The target is a glutaredoxin-like protein with the sequence: MSNHVTLYTTTWCPFCQRLTKALDRTNTPYTNIDVEQDLDAAAWVESVNDGNRVVPTVKYSDGTHATNPPASEVRRKLEELSS

The starting binder is an antibody Fv, with these heavy and light variable domains: VH: QVQLQQSGAELVKPGASVKLSCKASGYTFTNFVMYWVKQRPGQGLEWIGEINSGSGETNFNEKFKSKATLTVDKSSSTAYMQLSSLTSEDSAVYYCTRFSYLWYWGQGTLVTVSA VL: DIQMTQSPASLSVSVGETVTITCRASENIGAFFAWYQQKQGKSPQLLVYAASRLADGVPSRFSGSGSGTQYSLKINSLQSEDFGSYYCQHHYGDYMTFGGGTKLEIK

A model of the two together, with the target as the first chain:
């Protein structure tokens, strides 16, 4: 499973739910990490969000990240990474 | 720390409009959605709508869709809500609130509509 | 629209008593659910998020429970600072709705 997209989420975040539903609708591949189950993931999310545990946060295979991006941005970035 | 600082109390006449502000600090404003909530004196909380501070996209409670207009100014990290055609039913405290991991609330702005 | 039915609307109780406030959602909302406390003249303050998780700084005498469509907030050994109003809230999907509130008053 080679995913360029990692979502950092919680099971109760409405924007996480909206993002995953939109990506699933277009069969966009991603790995999902629940930050409440992974302390290292939570720490990383905080490190890229001014010390705040903000979800959803997306990490890309090229080392870049985006906070609360729309699904269209994620799909566009995935296309760039897959070429 | 995340802070939401709302504009001061407003006393306005029926039929007028008012524009309320909510200035954000302590986070990257354009990465989040700002919500607006109404509370009439002695009553509960009503969701008005939301605006994505990055994209400008809005979503409203249908009850408020013709009453409220939501905008943002990215350069000042400020969200705005304009209420139009004011009536006594619009007299309330209005809160801005932001979801991140947890909800953060502004202190509220009292709007009083009086003839 | 997901409706939230909160009960009771008010309670008159004494310090030291145990209180339970309930909220029913018209649809399954899972853990997209929170409880707030609001003191007179102040903004709401988060008590419980994700249905059962205490926010930072909230005393352990508070507890949230429930899932699906039925949720409860319990306050054990009520203290004088606990009087005020309590609201449930869902944030499932693209909509947000609050319960009608519970005014908790000293007897």

Residues are numbered sequentially along each chain, and those not marked heavy or light belong to the target. The site centres on W12, C13, P14 and F15, where a loop runs into a helix that also carries Q17 and R18. Beside this hydrophobic patch lie E36, the loop from N49 to V55, and T67 and N68. In the starting model, heavy F99, heavy Y101 and light F32 gather around the patch, heavy E50 and light D94 form salt bridges with R18, and light R53 pairs with E36. The first heavy-chain CDR reaches across to D50, V54, T67 and N68.

All structures and effects described here come from computation, and none has been measured experimentally. Each candidate is made from the best design so far and compared with it.

Heavy E50N is predicted to bind worse than the starting design. The glutamate, in CDR-H2, forms a salt bridge with R18, whereas asparagine is shorter and uncharged. The candidate yields no reliable model of the complex, so its contacts cannot be described, but loss of the charge pair is a plausible cause. Glutamate is retained.

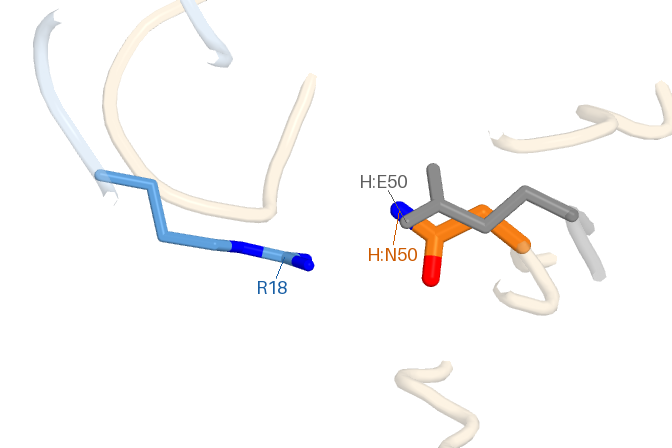
Heavy E50N is shown beside R18, with the old side chain in gray, the new one in orange and the target's residues in blue. The close-ups each come from a single predicted structure, whose polar contacts are dashed; the description keeps to bonds found in a majority of the models.

With heavy Y27T, in CDR-H1, the design is predicted to bind better. The tyrosine only grazes D50 and N52, and the threonine only grazes N52, so the difference seems to lie in the neighbouring residues. Heavy T28 gains a backbone hydrogen bond to D50, and heavy F29 and heavy S100 come to rest against V54, while heavy N31 loses its packing on T67 and heavy F32 its packing on V54. A smaller side chain may let the loop settle differently against the target. This candidate becomes the best design so far.

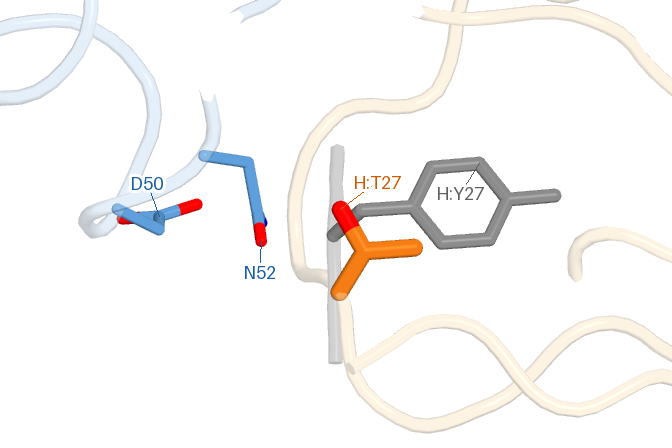
Heavy Y27T is shown with D50 and N52.

Light Y49H, a framework substitution, gives a candidate predicted to bind worse. Both rings lie against W12, but with histidine the backbone hydrogen bond between heavy Y101 and W12 disappears. The smaller, more polar ring may support the tryptophan less well, and tyrosine stays.

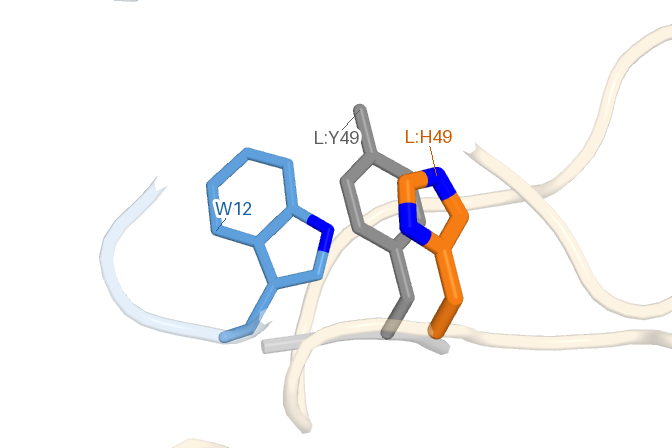
Light Y49H is shown with W12.

At the adjacent position in CDR-L2, light A50P is also predicted to bind worse. Proline touches W12 as alanine does, but the surrounding contacts shift. Heavy Y101 and light H91 lose hydrogen bonds with W12, and light Y92 leaves Q17. New hydrogen bonds, from light Y49 to the W12 backbone and from light H91 to R18, apparently do not compensate. The rigid ring may disturb a close fit, and the substitution is dropped.

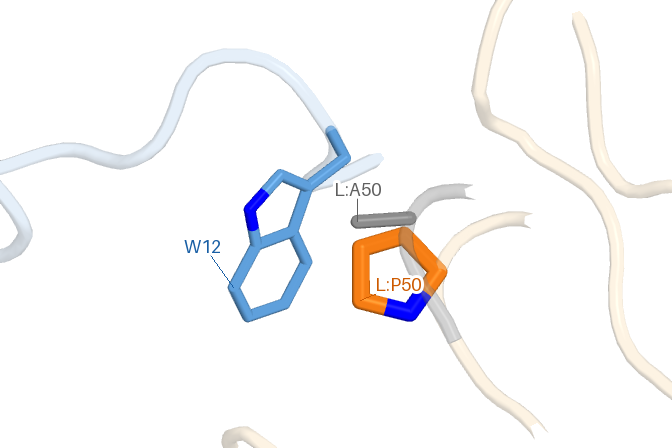
Light A50P is shown with W12.

Heavy N31D is predicted to bind about as well as the best design so far. The asparagine, in CDR-H1, hydrogen-bonds to the backbone of T67 and N68, while aspartate, which has no side-chain donor, simply rests against T67. The backbone bond from heavy T28 to D50 and the contact of heavy F29 with V54 also go. These interactions seem to count for little overall, and asparagine remains for want of a gain.

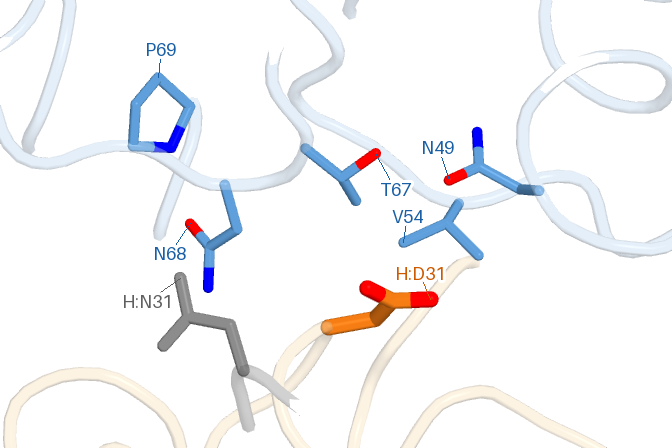
Heavy N31D is shown with N49, V54, T67, N68 and P69.

The candidate carrying light A50M is predicted to bind much worse. Alanine puts only a methyl group against W12, and with methionine the complex can no longer be modelled with confidence. A long side chain probably finds too little room beside the tryptophan, although there is no dependable structure to confirm this. Alanine is kept.

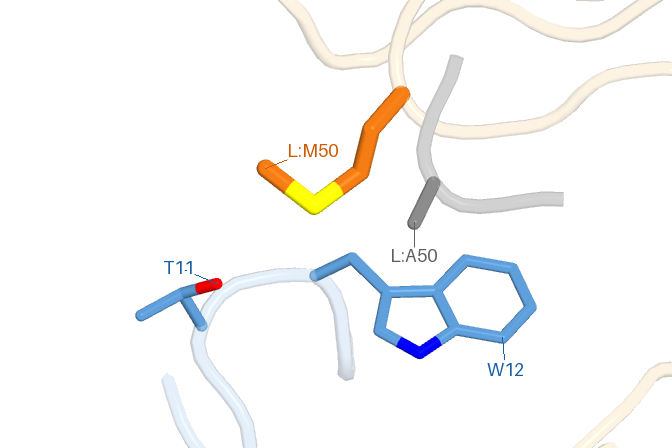
Light A50M is shown with T11 and W12.

Light A31F/A50V is likewise predicted to bind much worse, and is discarded. Light A31, in CDR-L1, sits at the fringe of T11 and W12, and light A50 lies against W12. Both substitutions add bulk near the same part of the target, and no trustworthy arrangement of the complex emerges. Crowding is a reasonable inference, but it cannot be assigned to either position alone.

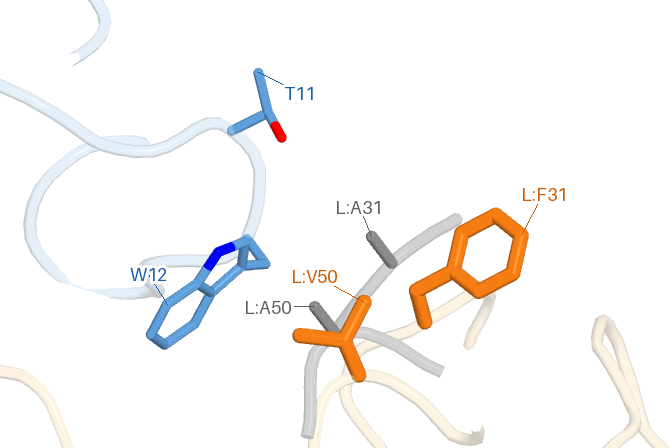
Light A31F/A50V is shown with T11 and W12.

Heavy N31Y together with light D94E is predicted to bind better. The tyrosine lays its ring against T67 and has a backbone hydrogen bond to N68. In CDR-L3, glutamate preserves the salt bridge that aspartate makes with R18 and, being longer by one methylene, also packs against the arginine. Heavy T27 now meets N52 and heavy F32 returns to V54, while heavy T28 loses its backbone bond to D50 and heavy F29 leaves V54. Either substitution could account for the improvement, and both are carried forward.

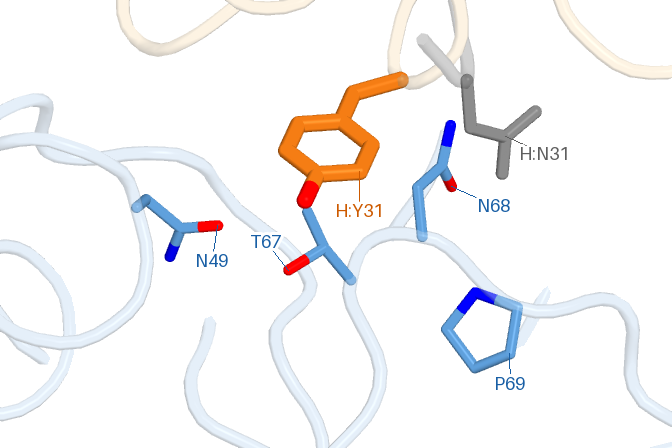
Heavy N31Y is shown with N49, T67, N68 and P69.

For heavy T27I/Y31F, the prediction is that it binds worse. Isoleucine sits against N52 as threonine does. Phenylalanine keeps the tyrosine's contacts with T67 and N68 and adds N49 and V54, and heavy Y101 gains a hydrogen bond to E36. These contacts do not explain the decline. Each substitution removes a hydroxyl near a polar surface, which might matter, but their effects cannot be separated. Neither is adopted.

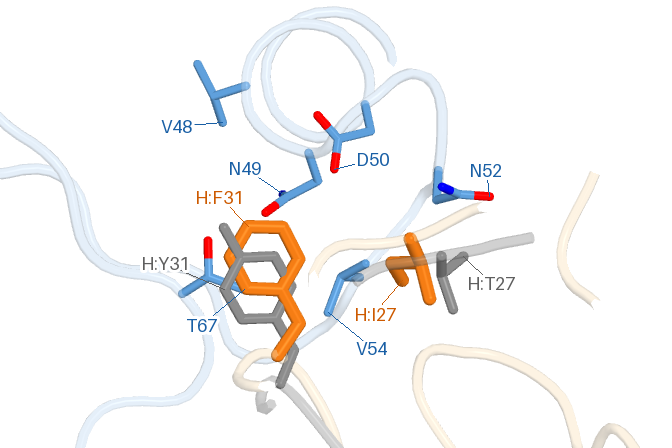
Heavy T27I/Y31F is shown with V48, N49, D50, N52, V54 and T67.

In CDR-H3, heavy F99L is predicted to bind worse. The phenylalanine spans W12, C13, P14 and F15, whereas leucine makes only marginal contact with F15. Heavy S100 also loses its main-chain hydrogen bond with V55, and heavy T27 and heavy F32 come away from N52 and V54, although heavy Y31 picks up N49 and V54. Hydrophobicity alone appears insufficient here, since covering the patch seems to take a broad, flat ring. Phenylalanine stays.

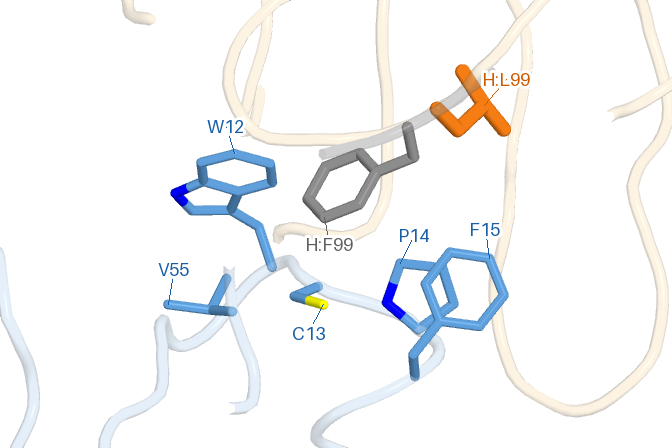
Heavy F99L is shown with W12, C13, P14, F15 and V55.

Light F32L/R53N produces a design predicted to bind much worse. Leucine, in CDR-L1, retains the phenylalanine's contacts with W12, C13, P14 and Q17 but no longer reaches T11. In CDR-L2, asparagine gives up the arginine's packing and salt bridge with E36 and merely brushes W12. Further off, light E94 parts from R18 and light G93 loses its backbone bond to Q17. New hydrogen bonds, from heavy Y101 to E36 and from light Y92 to K21, probably make poor substitutes for the lost charge pairs. The share of each substitution is unknown, and both are set aside.

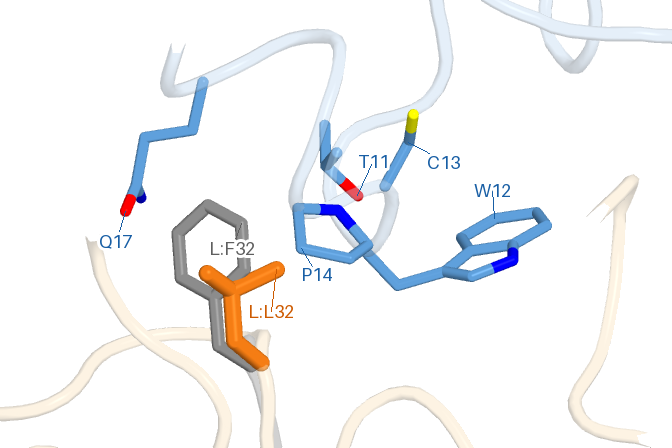
Light F32L is shown with T11, W12, C13, P14 and Q17.

Heavy Y31L is predicted to bind worse and is not kept. Leucine still touches T67, but the backbone hydrogen bond to N68 is gone, as are the contacts of heavy T27 with N52 and heavy F32 with V54. In this design, the aromatic ring may help to seat CDR-H1 in a way that a branched aliphatic side chain does not.

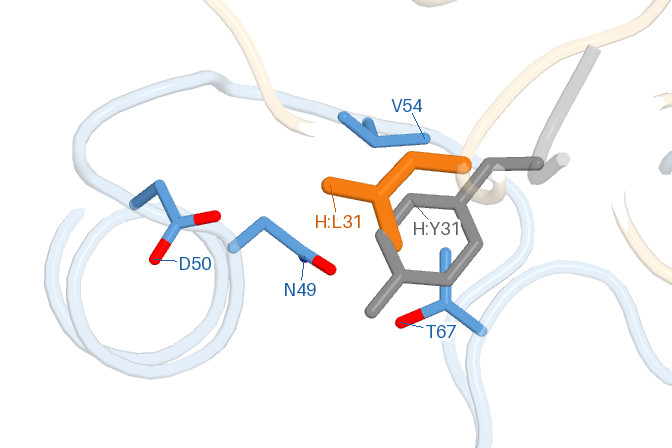
Heavy Y31L is shown with N49, D50, V54 and T67.

A candidate with heavy S100D, in CDR-H3, is predicted to bind worse. The serine's main chain hydrogen-bonds to that of V55. Aspartate loses this bond and only skirts R53, forming no salt bridge with it. Heavy Y31 gains contact with V54, but light E94 loses its hold on R18. A larger, charged side chain may prevent the two backbones from approaching closely, so serine is retained.

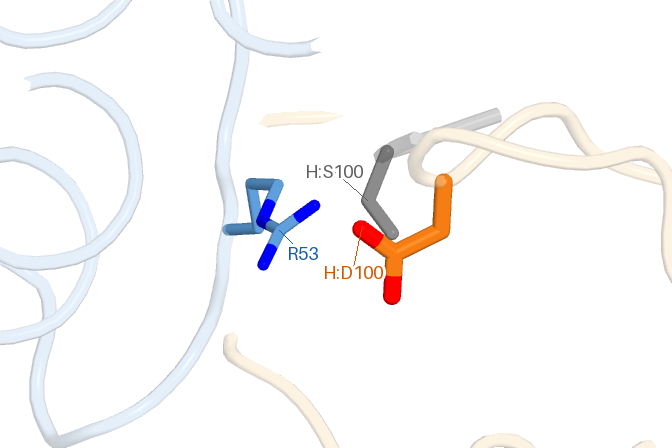
Heavy S100D is shown with R53.

Light Y92G, in CDR-L3, is predicted to bind much better. The tyrosine packs against Q17, which glycine hardly reaches. Heavy Y35 gains a hydrogen bond to R18, while light E94 loses its salt bridge with that arginine but stays against it. This exchange does not readily explain so large a gain. Removing the ring may relieve crowding, or glycine may allow a more favourable loop conformation. The candidate becomes the best design so far.

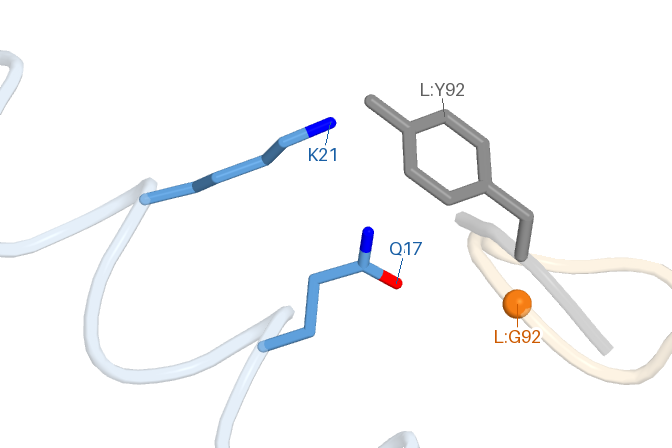
Light Y92G is shown with Q17 and K21.

Heavy T27Y, which restores the starting residue, is predicted to bind much worse. Threonine rests against N52, but tyrosine scarcely meets it. The backbone bonds from heavy G26 to N52 and from heavy S100 to V55 are lost, along with the contact of light A31 with T11, although heavy Y101 gains a hydrogen bond to E36. Tyrosine is thus disfavoured here in two different backgrounds, which suggests that its bulk hinders the seating of the loop. Threonine stays.

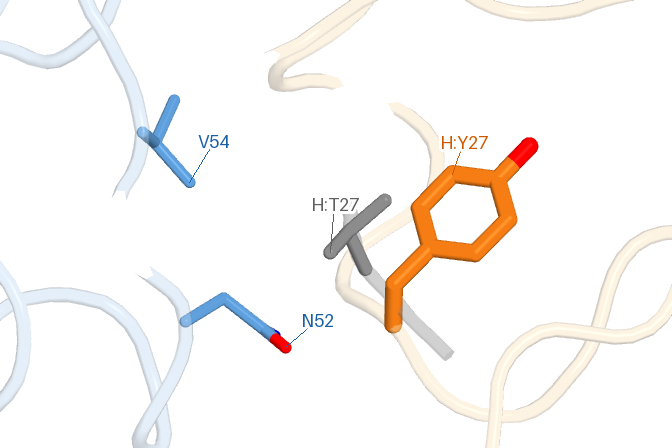
Heavy T27Y is shown with N52 and V54.

With heavy Y31F/Y35F, predicted binding is essentially unchanged. Heavy F31 reproduces the tyrosine's contacts with T67 and N68. Heavy F35 still packs against F15 but cannot hydrogen-bond to R18, and heavy S100 gains contact with V54. Unless opposing effects cancel, both hydroxyls seem dispensable. This hints that isoleucine was the costly part of heavy T27I/Y31F, though the backgrounds differ. Both tyrosines are retained.

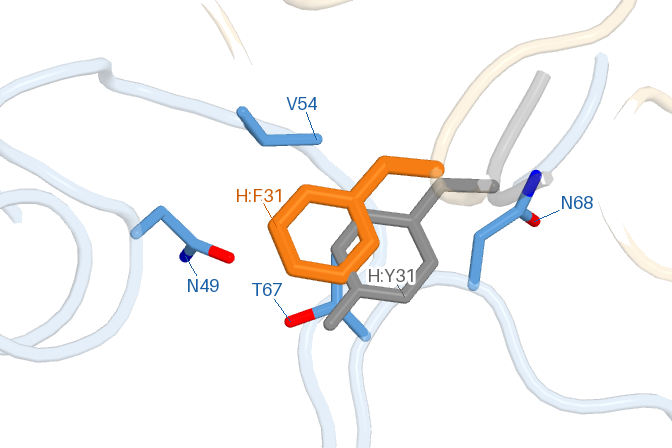
Heavy Y31F is shown with N49, V54, T67 and N68.

Combining heavy F32L with light A50F gives a candidate predicted to bind much worse. The leucine, in CDR-H1, loses the phenylalanine's contact with V54 and only grazes N68. Light F50 reaches T11 as well as W12, and heavy Y31 and light H91 gain contacts with V54 and P14. However, heavy Y101 loses its backbone bond to W12, heavy Y35 its bond to R18, and heavy T27 its contact with N52. Crowding beside W12 would fit the other results at light position 50, but the leucine may also contribute. Neither substitution is kept.

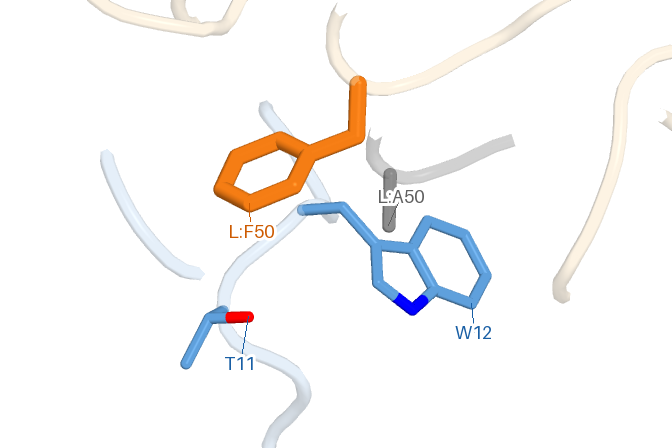
Light A50F is shown with T11 and W12.

The best design overall carries heavy Y27T/N31Y and light Y92G/D94E. Its interface is modelled with confidence, and it is predicted to bind much better than the starting design.

Its sequences are: VH: QVQLQQSGAELVKPGASVKLSCKASGTTFTYFVMYWVKQRPGQGLEWIGEINSGSGETNFNEKFKSKATLTVDKSSSTAYMQLSSLTSEDSAVYYCTRFSYLWYWGQGTLVTVSA VL: DIQMTQSPASLSVSVGETVTITCRASENIGAFFAWYQQKQGKSPQLLVYAASRLADGVPSRFSGSGSGTQYSLKINSLQSEDFGSYYCQHHGGEYMTFGGGTKLEIK

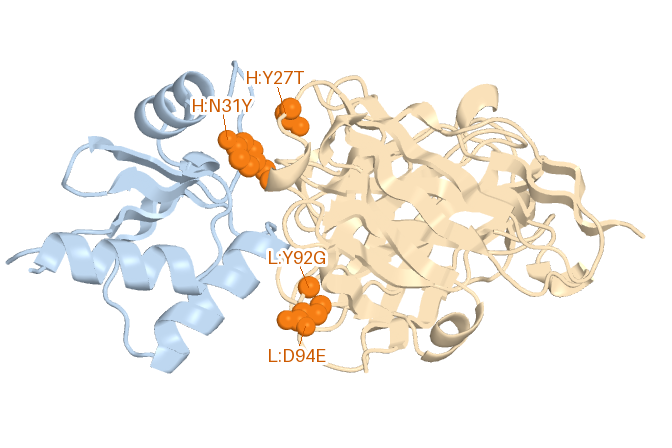
The final complex is shown with the target in pale blue, the binder in pale orange and the side chains that differ from the start as orange spheres.

For this target, the predictions favour an aromatic enclosure around the patch from W12 to F15. Phenylalanine at heavy 99 and tyrosine at light 49 each outperform a smaller replacement, and heavy Y101 and light F32 complete the enclosure, though neither is tested alone. Light 50 is best left as alanine, since every candidate with a larger residue there is predicted to bind worse. Around the patch, the models favour glutamate at heavy 50 opposite R18 and, on less direct evidence, arginine at light 53 opposite E36.

At the edges, the predictions favour threonine at heavy 27 beside N52, an aromatic ring at heavy 31 against T67, serine at heavy 100 where the backbone meets V55, and glycine at light 92 near Q17. The changes to avoid are added bulk beside W12, tyrosine at heavy 27 or light 92, aspartate at heavy 100, and loss of the ring at heavy 99 or the charge at heavy 50.